How does a protein grip a surface where positive charges, exposed backbone and small hydrophobic patches lie side by side? Burying a charge or a backbone amide costs energy unless a partner replaces the displaced water, so a binder must satisfy the polar groups while covering the greasy ones. This is the problem posed by our site on the N-terminus of replication initiator protein A (RepA) from Bacillota.

Target sequence: MFYKVPKALFTEEKYRSVSTDAKMLYGLLLDRMHLSAKNGWTDKQGRVYQFFTVKEARDKLRFGHEKICKLFSELERADLIVRKRQGQGKPSIIYLKKF

Starting nanobody: QVQLQESGGGLVQAGGSLRLSCAASGRTFSSYDMGWFRQAPGKEREFVATVLRSGGITVYADFVKGRFTLSRDNAKNMVYLQMNSLKPEDTAVYYCGAYSSRLIMLSPEEVDYWGQGTQVTVSS

Predicted complex (target, then binder):
């Protein structure tokens, strides 16, 4: 079983500033997004989403909380994910932007 | 712009099979996720299956239950929907659709281009 990290993250100039660790997080999110698609997790417009918590990312990548938050922010700033906040105490919804 | 043309529809007995094809004209086919949708009389167009532009992931509506297989051939600008074990409730006009969105879409609302449709009729 593999996580796949798109070559575009390494070859396109606009992703040069995205850290290798953030590119790895993207691979995890891509794997999860494919599962969400197969399970039919869609919003009102039919867009596939996921809940992928900071805790889950920490468990899989073995980084601390603060670093994981930075990696999500890197991906968001690079237009590789969209995060939608759901209010107090609810996890954010994540949409993955694919190539 | 891309233009889409469906073919392969027809009349078939319940339990039978049909293979639908969608031919895309244009040089940007590989930039689109491609989907099949269907519309029965008096109903809204509903998602059947989509295959991502990368070709590695295919998503099916729950009602498909392994009966249909979607594939794409980027070299020939073709999409195929193999439909097996057809039921009368599969009777509908089937439409090919193309998405340019970077999000994964499982509904007709954000389809950028539609084909003209091909009729599938399954008799009991």
């Amino acid at each position: 079983m593999f996580y796949k990290v798109p070559k575009a993250l390494f070859t396109e100039e606009k992703y040069r500033s995205v850290s290798t660790d953030a590119k790895m997080l993207y691979g995890l999110l891509l794997d999860r997004m494919h599962l969400s698609a197969k399970n039919g997790w869609t919003d009102k417009q039919g867009r596939v989403y996921q809940f992928f918590t900071v805790k889950e990312a920490r468990d899989k990548l073995r980084f601390g909380h603060e670093k994981i938050c930075k990696l999500f922010s890197e991906l968001e700033r690079a237009d590789l994910i969209v995060r939608k906040r759901q209010g107090q105490g609810k996890p954010s919804i994540i949409y993955l932007k694919k190539f | 712009q891309v233009q889409l043309q469906e073919s392969g529809g027809g009349l078939v007995q319940a339990g039978g099979s049909l293979r639908l094809s969608c031919a895309a004209s244009g040089r940007t086919f590989s930039s689109y996720d491609m989907g099949w949708f269907r519309q029965a009389p008096g109903k809204e167009r509903e998602f059947v299956a989509t295959v991502l532009r990368s070709g590695g992931i295919t998503v099916y509506a729950d009602f498909v239950k392994g009966r249909f297989t979607l594939s794409r051939d980027n070299a020939k600008n073709m999409v195929y929907l193999q439909m097996n074990s057809l039921k009368p409730e599969d009777t509908a006009v089937y439409y090919c659709g193309a998405y340019s969105s970077r999000l994964i879409m499982l509904s007709p609302e954000e389809v950028d281009y539609w084909g003209q449709g091909t009729q599938v009729t399954v008799s009991s």

The structures and binding outcomes here are all predictions, with no measurements behind them. Each mutant is made from the working design, the best one so far. Mutations are always in the binder, whose CDR loops face the target.

## Mutant 1: E109Y

Binder Glu109, in CDR3, only grazes target Gln45. What happens when E109Y puts an aromatic ring there?

Result: Predicted binding is far stronger, and this becomes the working design. Tyr109 rests against Gln45, while binder Arg102 and Leu103 each lose a backbone hydrogen bond to target Lys98. The broad ring probably offers the glutamine more packing surface than a flexible, well-hydrated glutamate does.

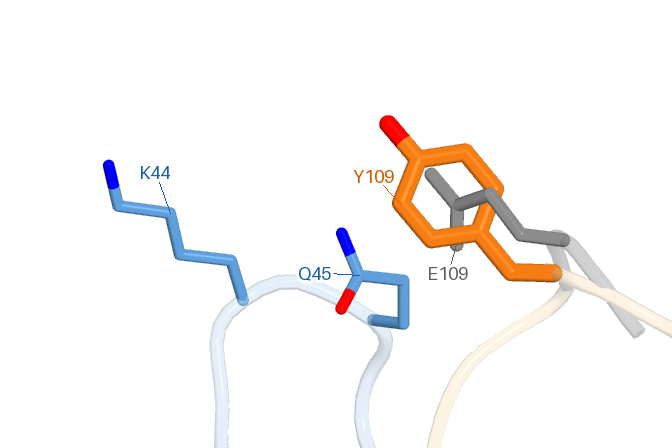
E109Y beside target Lys44 and Gln45, with the old side chain gray, the new one orange and target residues blue. Only one of the repeated predictions is pictured each time, with dashes for its possible hydrogen bonds; the text goes by what most predictions agree on, which may be fewer bonds.

## Mutant 2: M105K

In CDR3, Met105 lies against target Arg47. Can M105K do that job with a similarly long but charged side chain?

Result: The mutant scores below the working design and is set aside. Lys105 still touches Arg47, but it brings two positive charges together, and their repulsion is the likely cost.

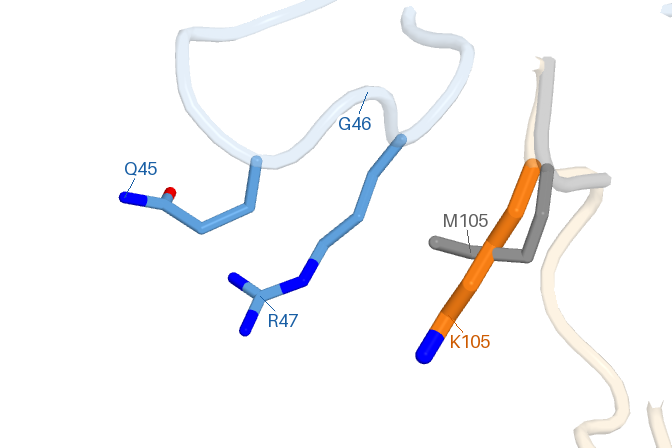
M105K with target Gln45, Gly46 and Arg47.

## Mutant 3: I104V/E110D

CDR3's Ile104 contacts target Ala37, Val48 and Lys98, and its backbone hydrogen-bonds to that of Val48. Binder Glu110 forms a salt bridge with target Arg47. What if I104V/E110D trims a carbon from each?

Result: This is a much poorer predicted binder, and it is dropped. It has no reliable placement on the target, so new contacts cannot be read. A shorter acid might reach Arg47 less easily, but this pair cannot separate the two effects.

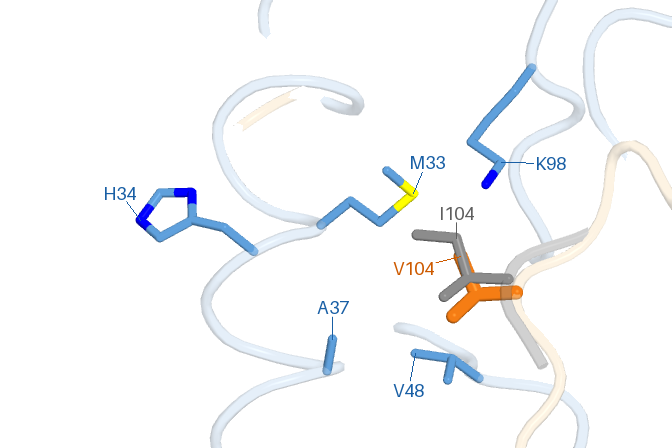
I104V among target Met33, His34, Ala37, Val48 and Lys98.

## Mutant 4: Y99R/I104V

Y99R/I104V pairs the same trimming of Ile104, beside target Ala37 and Val48, with a change at CDR3's Tyr99, which has no lasting target contact. How does this combination fare?

Result: It is predicted to bind more tightly, and both mutations join the working design. Val104 keeps its contacts with target Val48 and Lys98 and touches Met33 instead of Ala37. Arg99 makes no steady contact.

Elsewhere, binder Arg53 gains a hydrogen bond to the backbone of target Phe99, and the backbones of binder Thr58 and Leu103 bond to target Lys38 and Lys98, respectively. Binder Leu52 loses its packing against Lys98. The loops may settle differently, though neither mutation can take the credit alone.

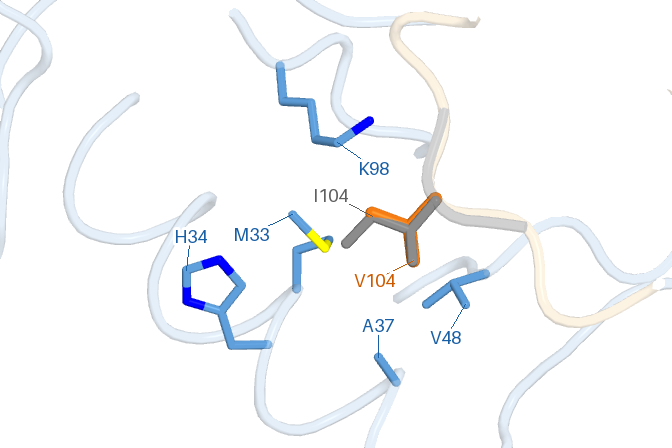
I104V with target Met33, Ala37, Val48 and Lys98 around it.

## Mutant 5: D33N/G55S/Y109E

Asp33 in CDR1 forms a salt bridge with target Lys98, Gly55 in CDR2 has no steady partner, and binder Tyr109 leans on target Gln45. What does D33N/G55S/Y109E do?

Result: Predicted binding is far weaker, with no dependable pose, so the working design stands. Neutralizing the aspartate and giving up the tyrosine ring could both contribute, while the serine's share is unknown.

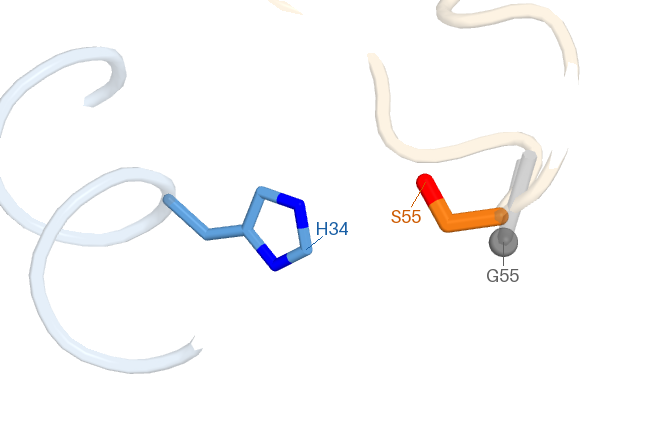
G55S near target His34, laid onto the working design's pose.

## Mutant 6: R53W/R102G/Y109D

CDR3's Arg102 forms a salt bridge with target Asp79 and hydrogen-bonds to the target backbone at Asp79, Lys97 and Lys98. CDR2's Arg53 bonds to target Phe99, and binder Tyr109 covers target Gln45. Both arginines also sit near target lysines. What follows when R53W/R102G/Y109D makes the binder less positive?

Result: The mutant scores far below the working design and is discarded. No convincing complex emerges. Any relief of repulsion seems outweighed by lost hydrogen bonds and packing.

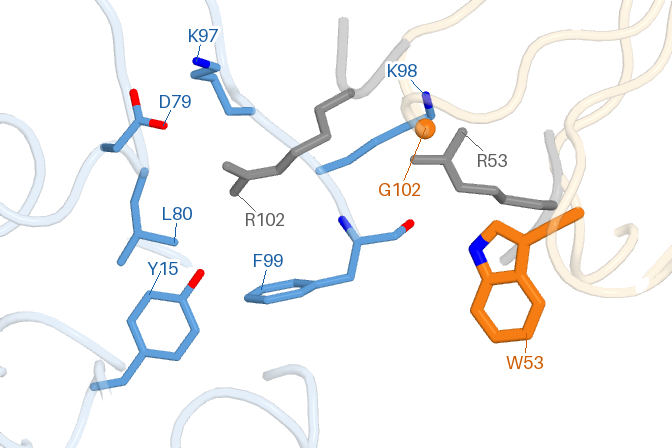
R102G and R53W on the working design's pose, near target Asp79, Lys97, Lys98 and Phe99.

## Mutant 7: R102Y

R102Y changes only the arginine that engages target Asp79, Lys97 and Lys98. Can tyrosine, also large and able to donate a hydrogen bond, stand in?

Result: This mutation alone is predicted to destabilize the complex greatly, leaving the pose uncertain, and Arg102 stays. A neutral ring with one hydroxyl probably cannot replace a guanidinium group, which pairs with an acid while donating to several backbone carbonyls.

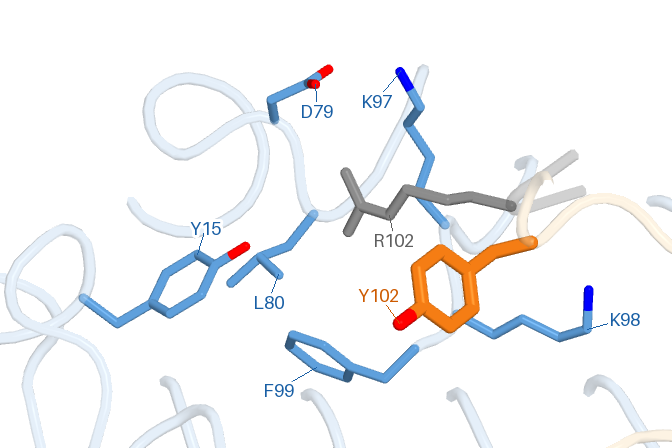
R102Y overlaid on the working design's pose, with target Tyr15, Asp79, Lys97 and Lys98.

## Mutant 8: D33W/R102Y/Y109G

Binder Asp33 and Arg102 pair with target Lys98 and Asp79, respectively, and binder Tyr109 meets target Gln45. What if D33W/R102Y/Y109G puts rings at the charged positions and removes the ring at 109?

Result: The mutant is predicted to bind far more weakly and is not kept. It cannot be placed with confidence. R102Y suffices for a large loss by itself, so we learn little about its companions.

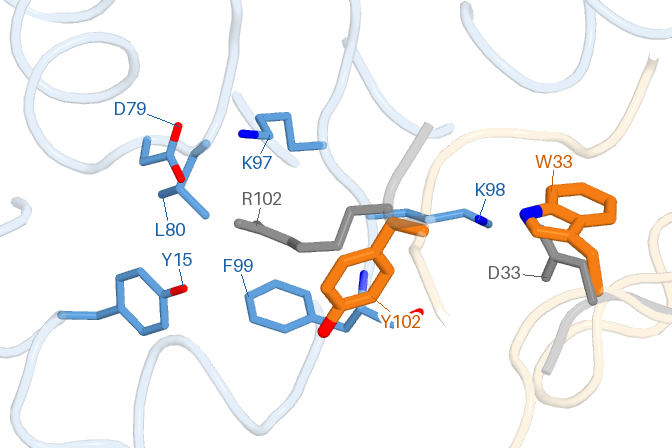
R102Y and D33W in the working design's pose, beside target Asp79, Lys97 and Lys98.

## Mutant 9: V104F

Binder Val104 nestles among target Met33, Val48 and Lys98. Does this largely hydrophobic spot suit the bigger side chain of V104F?

Result: Predicted binding is much weaker, so valine remains. Phe104 keeps the same partners, and a few contacts appear nearby. However, hydrogen bonds vanish from binder Arg53, Thr58 and Arg102 to target Phe99, Lys38 and Lys97, respectively. The ring may be too bulky, nudging neighboring polar groups out of alignment.

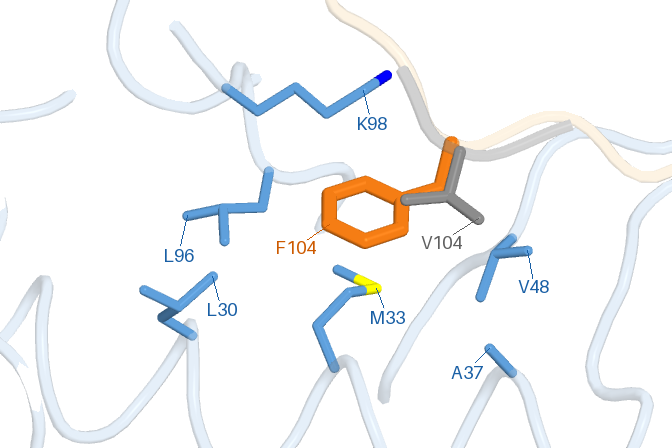
V104F among target Leu30, Met33, Ala37, Val48, Leu96 and Lys98.

## Mutant 10: R102S/S107F

Ser107 in CDR3 hydrogen-bonds to the backbone of target Gln45, while binder Arg102 holds the region around target Asp79. How does R102S/S107F, moving bulk along the loop, compare?

Result: It is a far poorer predicted binder, without a trustworthy pose, and is left behind. Serine lacks arginine's reach and charge, and phenylalanine has no hydroxyl, so both positions plausibly lose polar contacts.

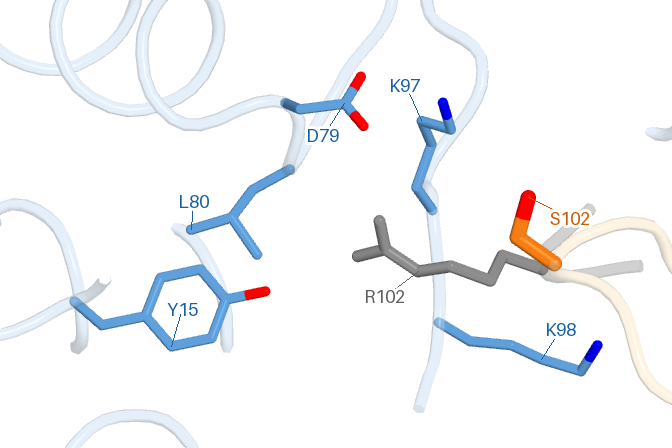
R102S laid onto the working design's pose, near target Asp79, Leu80, Lys97 and Lys98.

## Mutant 11: R53L/Y109L

Binder Arg53 reaches the backbone of target Phe99, close to the positive Lys98, and binder Tyr109 lies on target Gln45. Can leucine serve at both places in R53L/Y109L?

Result: The pair scores far below the working design and is rejected. With no clear pose to inspect, we can only suspect the missing hydrogen-bond donor, the missing flat ring, or both.

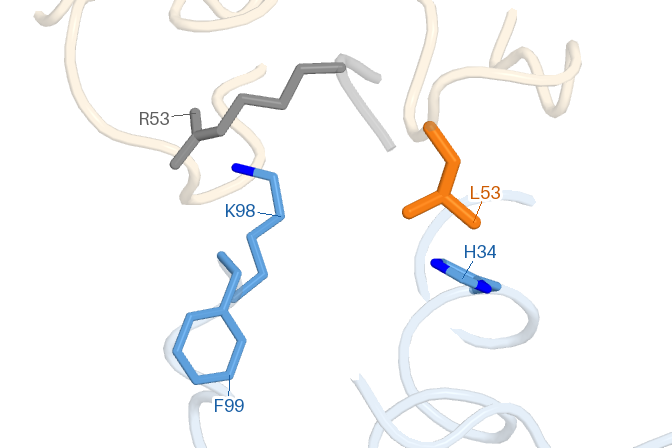
R53L on the working design's pose, with target His34, Lys98 and Phe99.

## Mutant 12: R53L

Now R53L comes alone, with binder Tyr109 intact. Which counts for more, the arginine's bond to target Phe99 or its closeness to the like charge of target Lys98?

Result: The mutant is predicted to bind much more weakly, and its placement is unresolved. Arg53 is retained. Its reach and hydrogen bonding appear to be worth more than any repulsion costs.

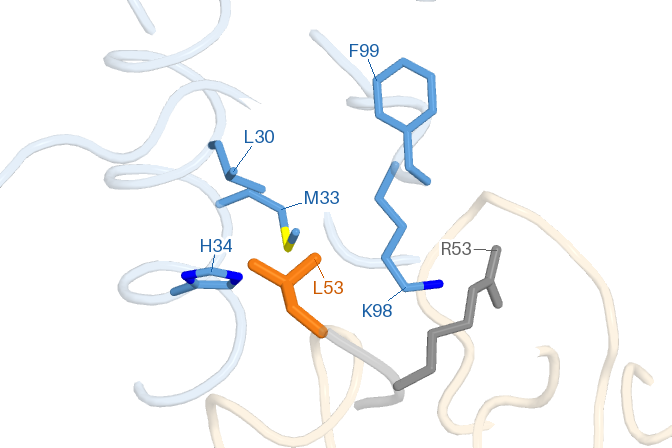
R53L overlaid on the working design's pose, near target Met33, His34, Lys98 and Phe99.

## Mutant 13: R102S/S107M

R102S/S107M again removes the arginine paired with target Asp79, and now swaps the serine bonded to target Gln45 for flexible methionine. Does flexibility matter here?

Result: Predicted binding is far weaker than for the working design, which is unchanged. Again no reliable pose is found. The shared R102S is the natural suspect, given R102Y, although both Ser107 replacements also remove a hydroxyl.

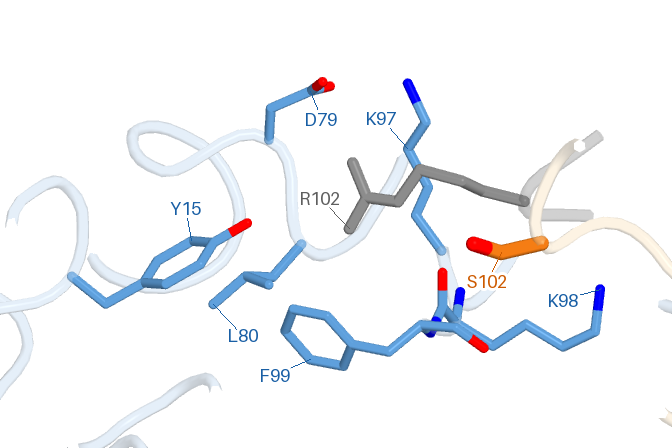
R102S in the working design's pose, beside target Tyr15, Asp79, Lys97 and Lys98.

## Mutant 14: L103F/M105I/E110D

CDR3's Leu103 and Met105 both touch target Arg47, and the Leu103 backbone bonds to target Lys98. Binder Glu110 by now has no steady target contact. What comes of L103F/M105I/E110D?

Result: Together the mutations are predicted to stabilize the complex, and all three are carried forward. Phe103 loses the backbone bond but keeps target Arg47 and extends to Val82, Tyr95 and Lys97. Ile105 touches target Gly46 as well as Arg47, while Asp110 has no steady partner.

The ring's wider coverage of the target's strands is an attractive explanation, though it is not tested alone. E110D may be tolerated here because there is no longer a salt bridge to disturb.

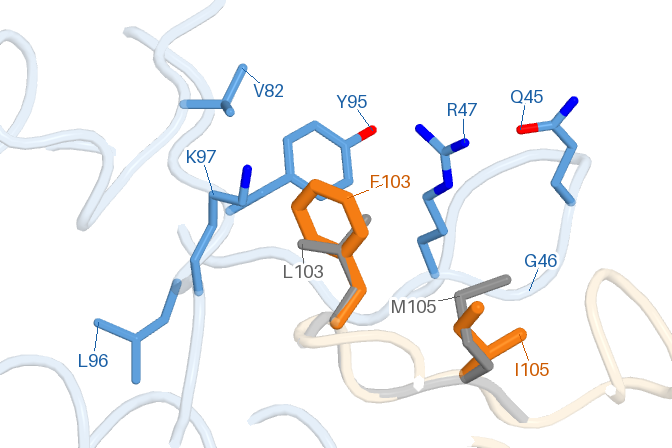
L103F and M105I with target Gly46, Arg47, Val82, Tyr95 and Lys97.

## Mutant 15: R53W/I105L

Binder Arg53 bonds to the backbone of target Phe99, and binder Ile105 sits against target Gly46 and Arg47. What does R53W/I105L achieve with a large ring and a shifted branch?

Result: The mutant scores far below the working design and is not adopted. Trp53 contacts target Met33, Lys98 and Phe99 but lacks the hydrogen bond, and Leu105 loses target Gly46. Binder Val59 and Val104 lose packing against target Ala37 and Lys98, respectively, and binder Arg102 loses its hydrogen bond to target Lys97. The new aromatic packing apparently cannot repay these scattered losses.

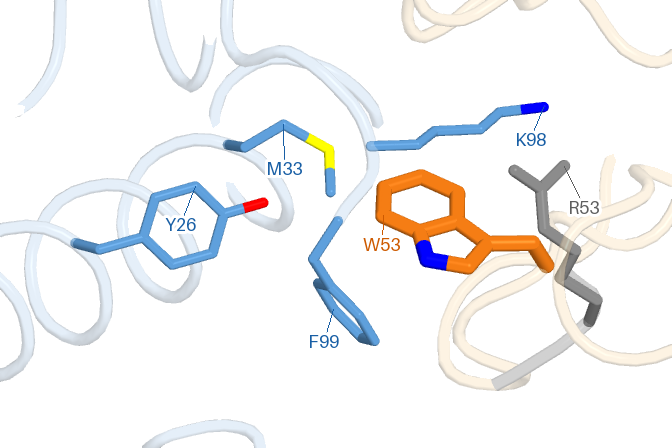
R53W beside target Tyr26, Met33, Lys98 and Phe99.

## Mutant 16: F103L/Y109D

Binder Phe103 spans target Arg47, Val82, Tyr95 and Lys97, while binder Tyr109 covers target Gln45. What happens when F103L/Y109D restores the leucine and introduces a short acid?

Result: This is a much poorer predicted binder with no settled pose, so both rings stay. Lost packing is the likely cause, and an acid at 109 resembles the starting glutamate, which the predictions place well below tyrosine.

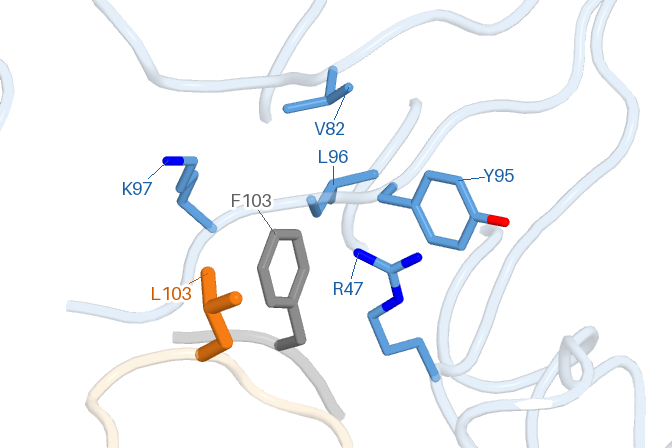
F103L with target Arg47, Val82, Tyr95, Leu96 and Lys97.

## Mutant 17: D33N/S54T

Binder Asp33 pairs with target Lys98, and CDR2's Ser54 just brushes target Phe99. How much does D33N/S54T matter, given that it nearly preserves both shapes?

Result: It is predicted to destabilize the complex severely, yields no dependable pose, and is dropped. Asparagine cannot form the salt bridge, which suggests that charge matters here, although threonine's extra methyl group may contribute.

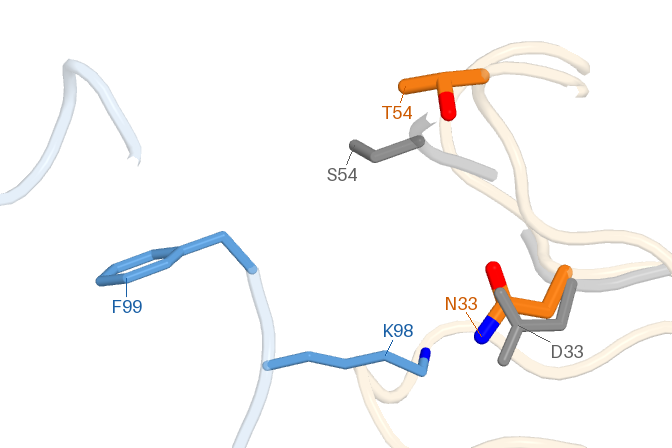
S54T and D33N laid onto the working design's pose, near target Lys98 and Phe99.

## What does this target want from a binder?

The best design overall is mutant 14, which differs from the start by Y99R/L103F/I104V/M105I/E109Y/E110D. It is predicted to bind far more tightly than the starting nanobody, with a confidently modelled interface.

Final sequence: QVQLQESGGGLVQAGGSLRLSCAASGRTFSSYDMGWFRQAPGKEREFVATVLRSGGITVYADFVKGRFTLSRDNAKNMVYLQMNSLKPEDTAVYYCGARSSRFVILSPYDVDYWGQGTQVTVSS

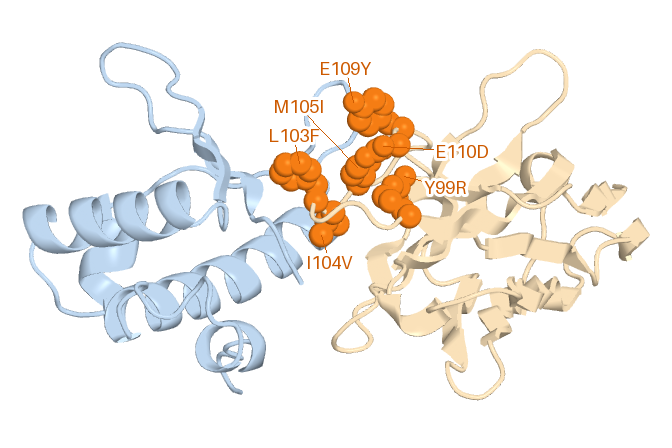
The final complex, with the target pale blue, the binder pale orange and side chains that differ from the start as orange spheres.

The predictions favor a CDR3 that hydrogen-bonds backbone to backbone with target Gly46, Val48 and Lys98, supported by specific polar side chains. The clearest cases are binder Arg102, facing target Asp79 and nearby backbone, and binder Arg53, reaching the backbone of target Phe99. Binder Asp33 opposite target Lys98 and binder Ser107 beside target Gln45 also look worth keeping, though they change only alongside other mutations.

Around these anchors, the predictions favor packing matched to the space available. On the binder, that means tyrosine at 109, a compact aliphatic residue at 104, and, on joint evidence, phenylalanine at 103 with isoleucine at 105. Binder Ile57, Val59 and Leu106 add packing but are never varied.

The modelled outcomes argue against a bulky ring at 104, a positive charge at 105, an acid at 109, and trading either anchoring arginine for a hydrophobic residue. Even on this lysine-rich surface, they favor a positive side chain where it has well-placed hydrogen bonds to make.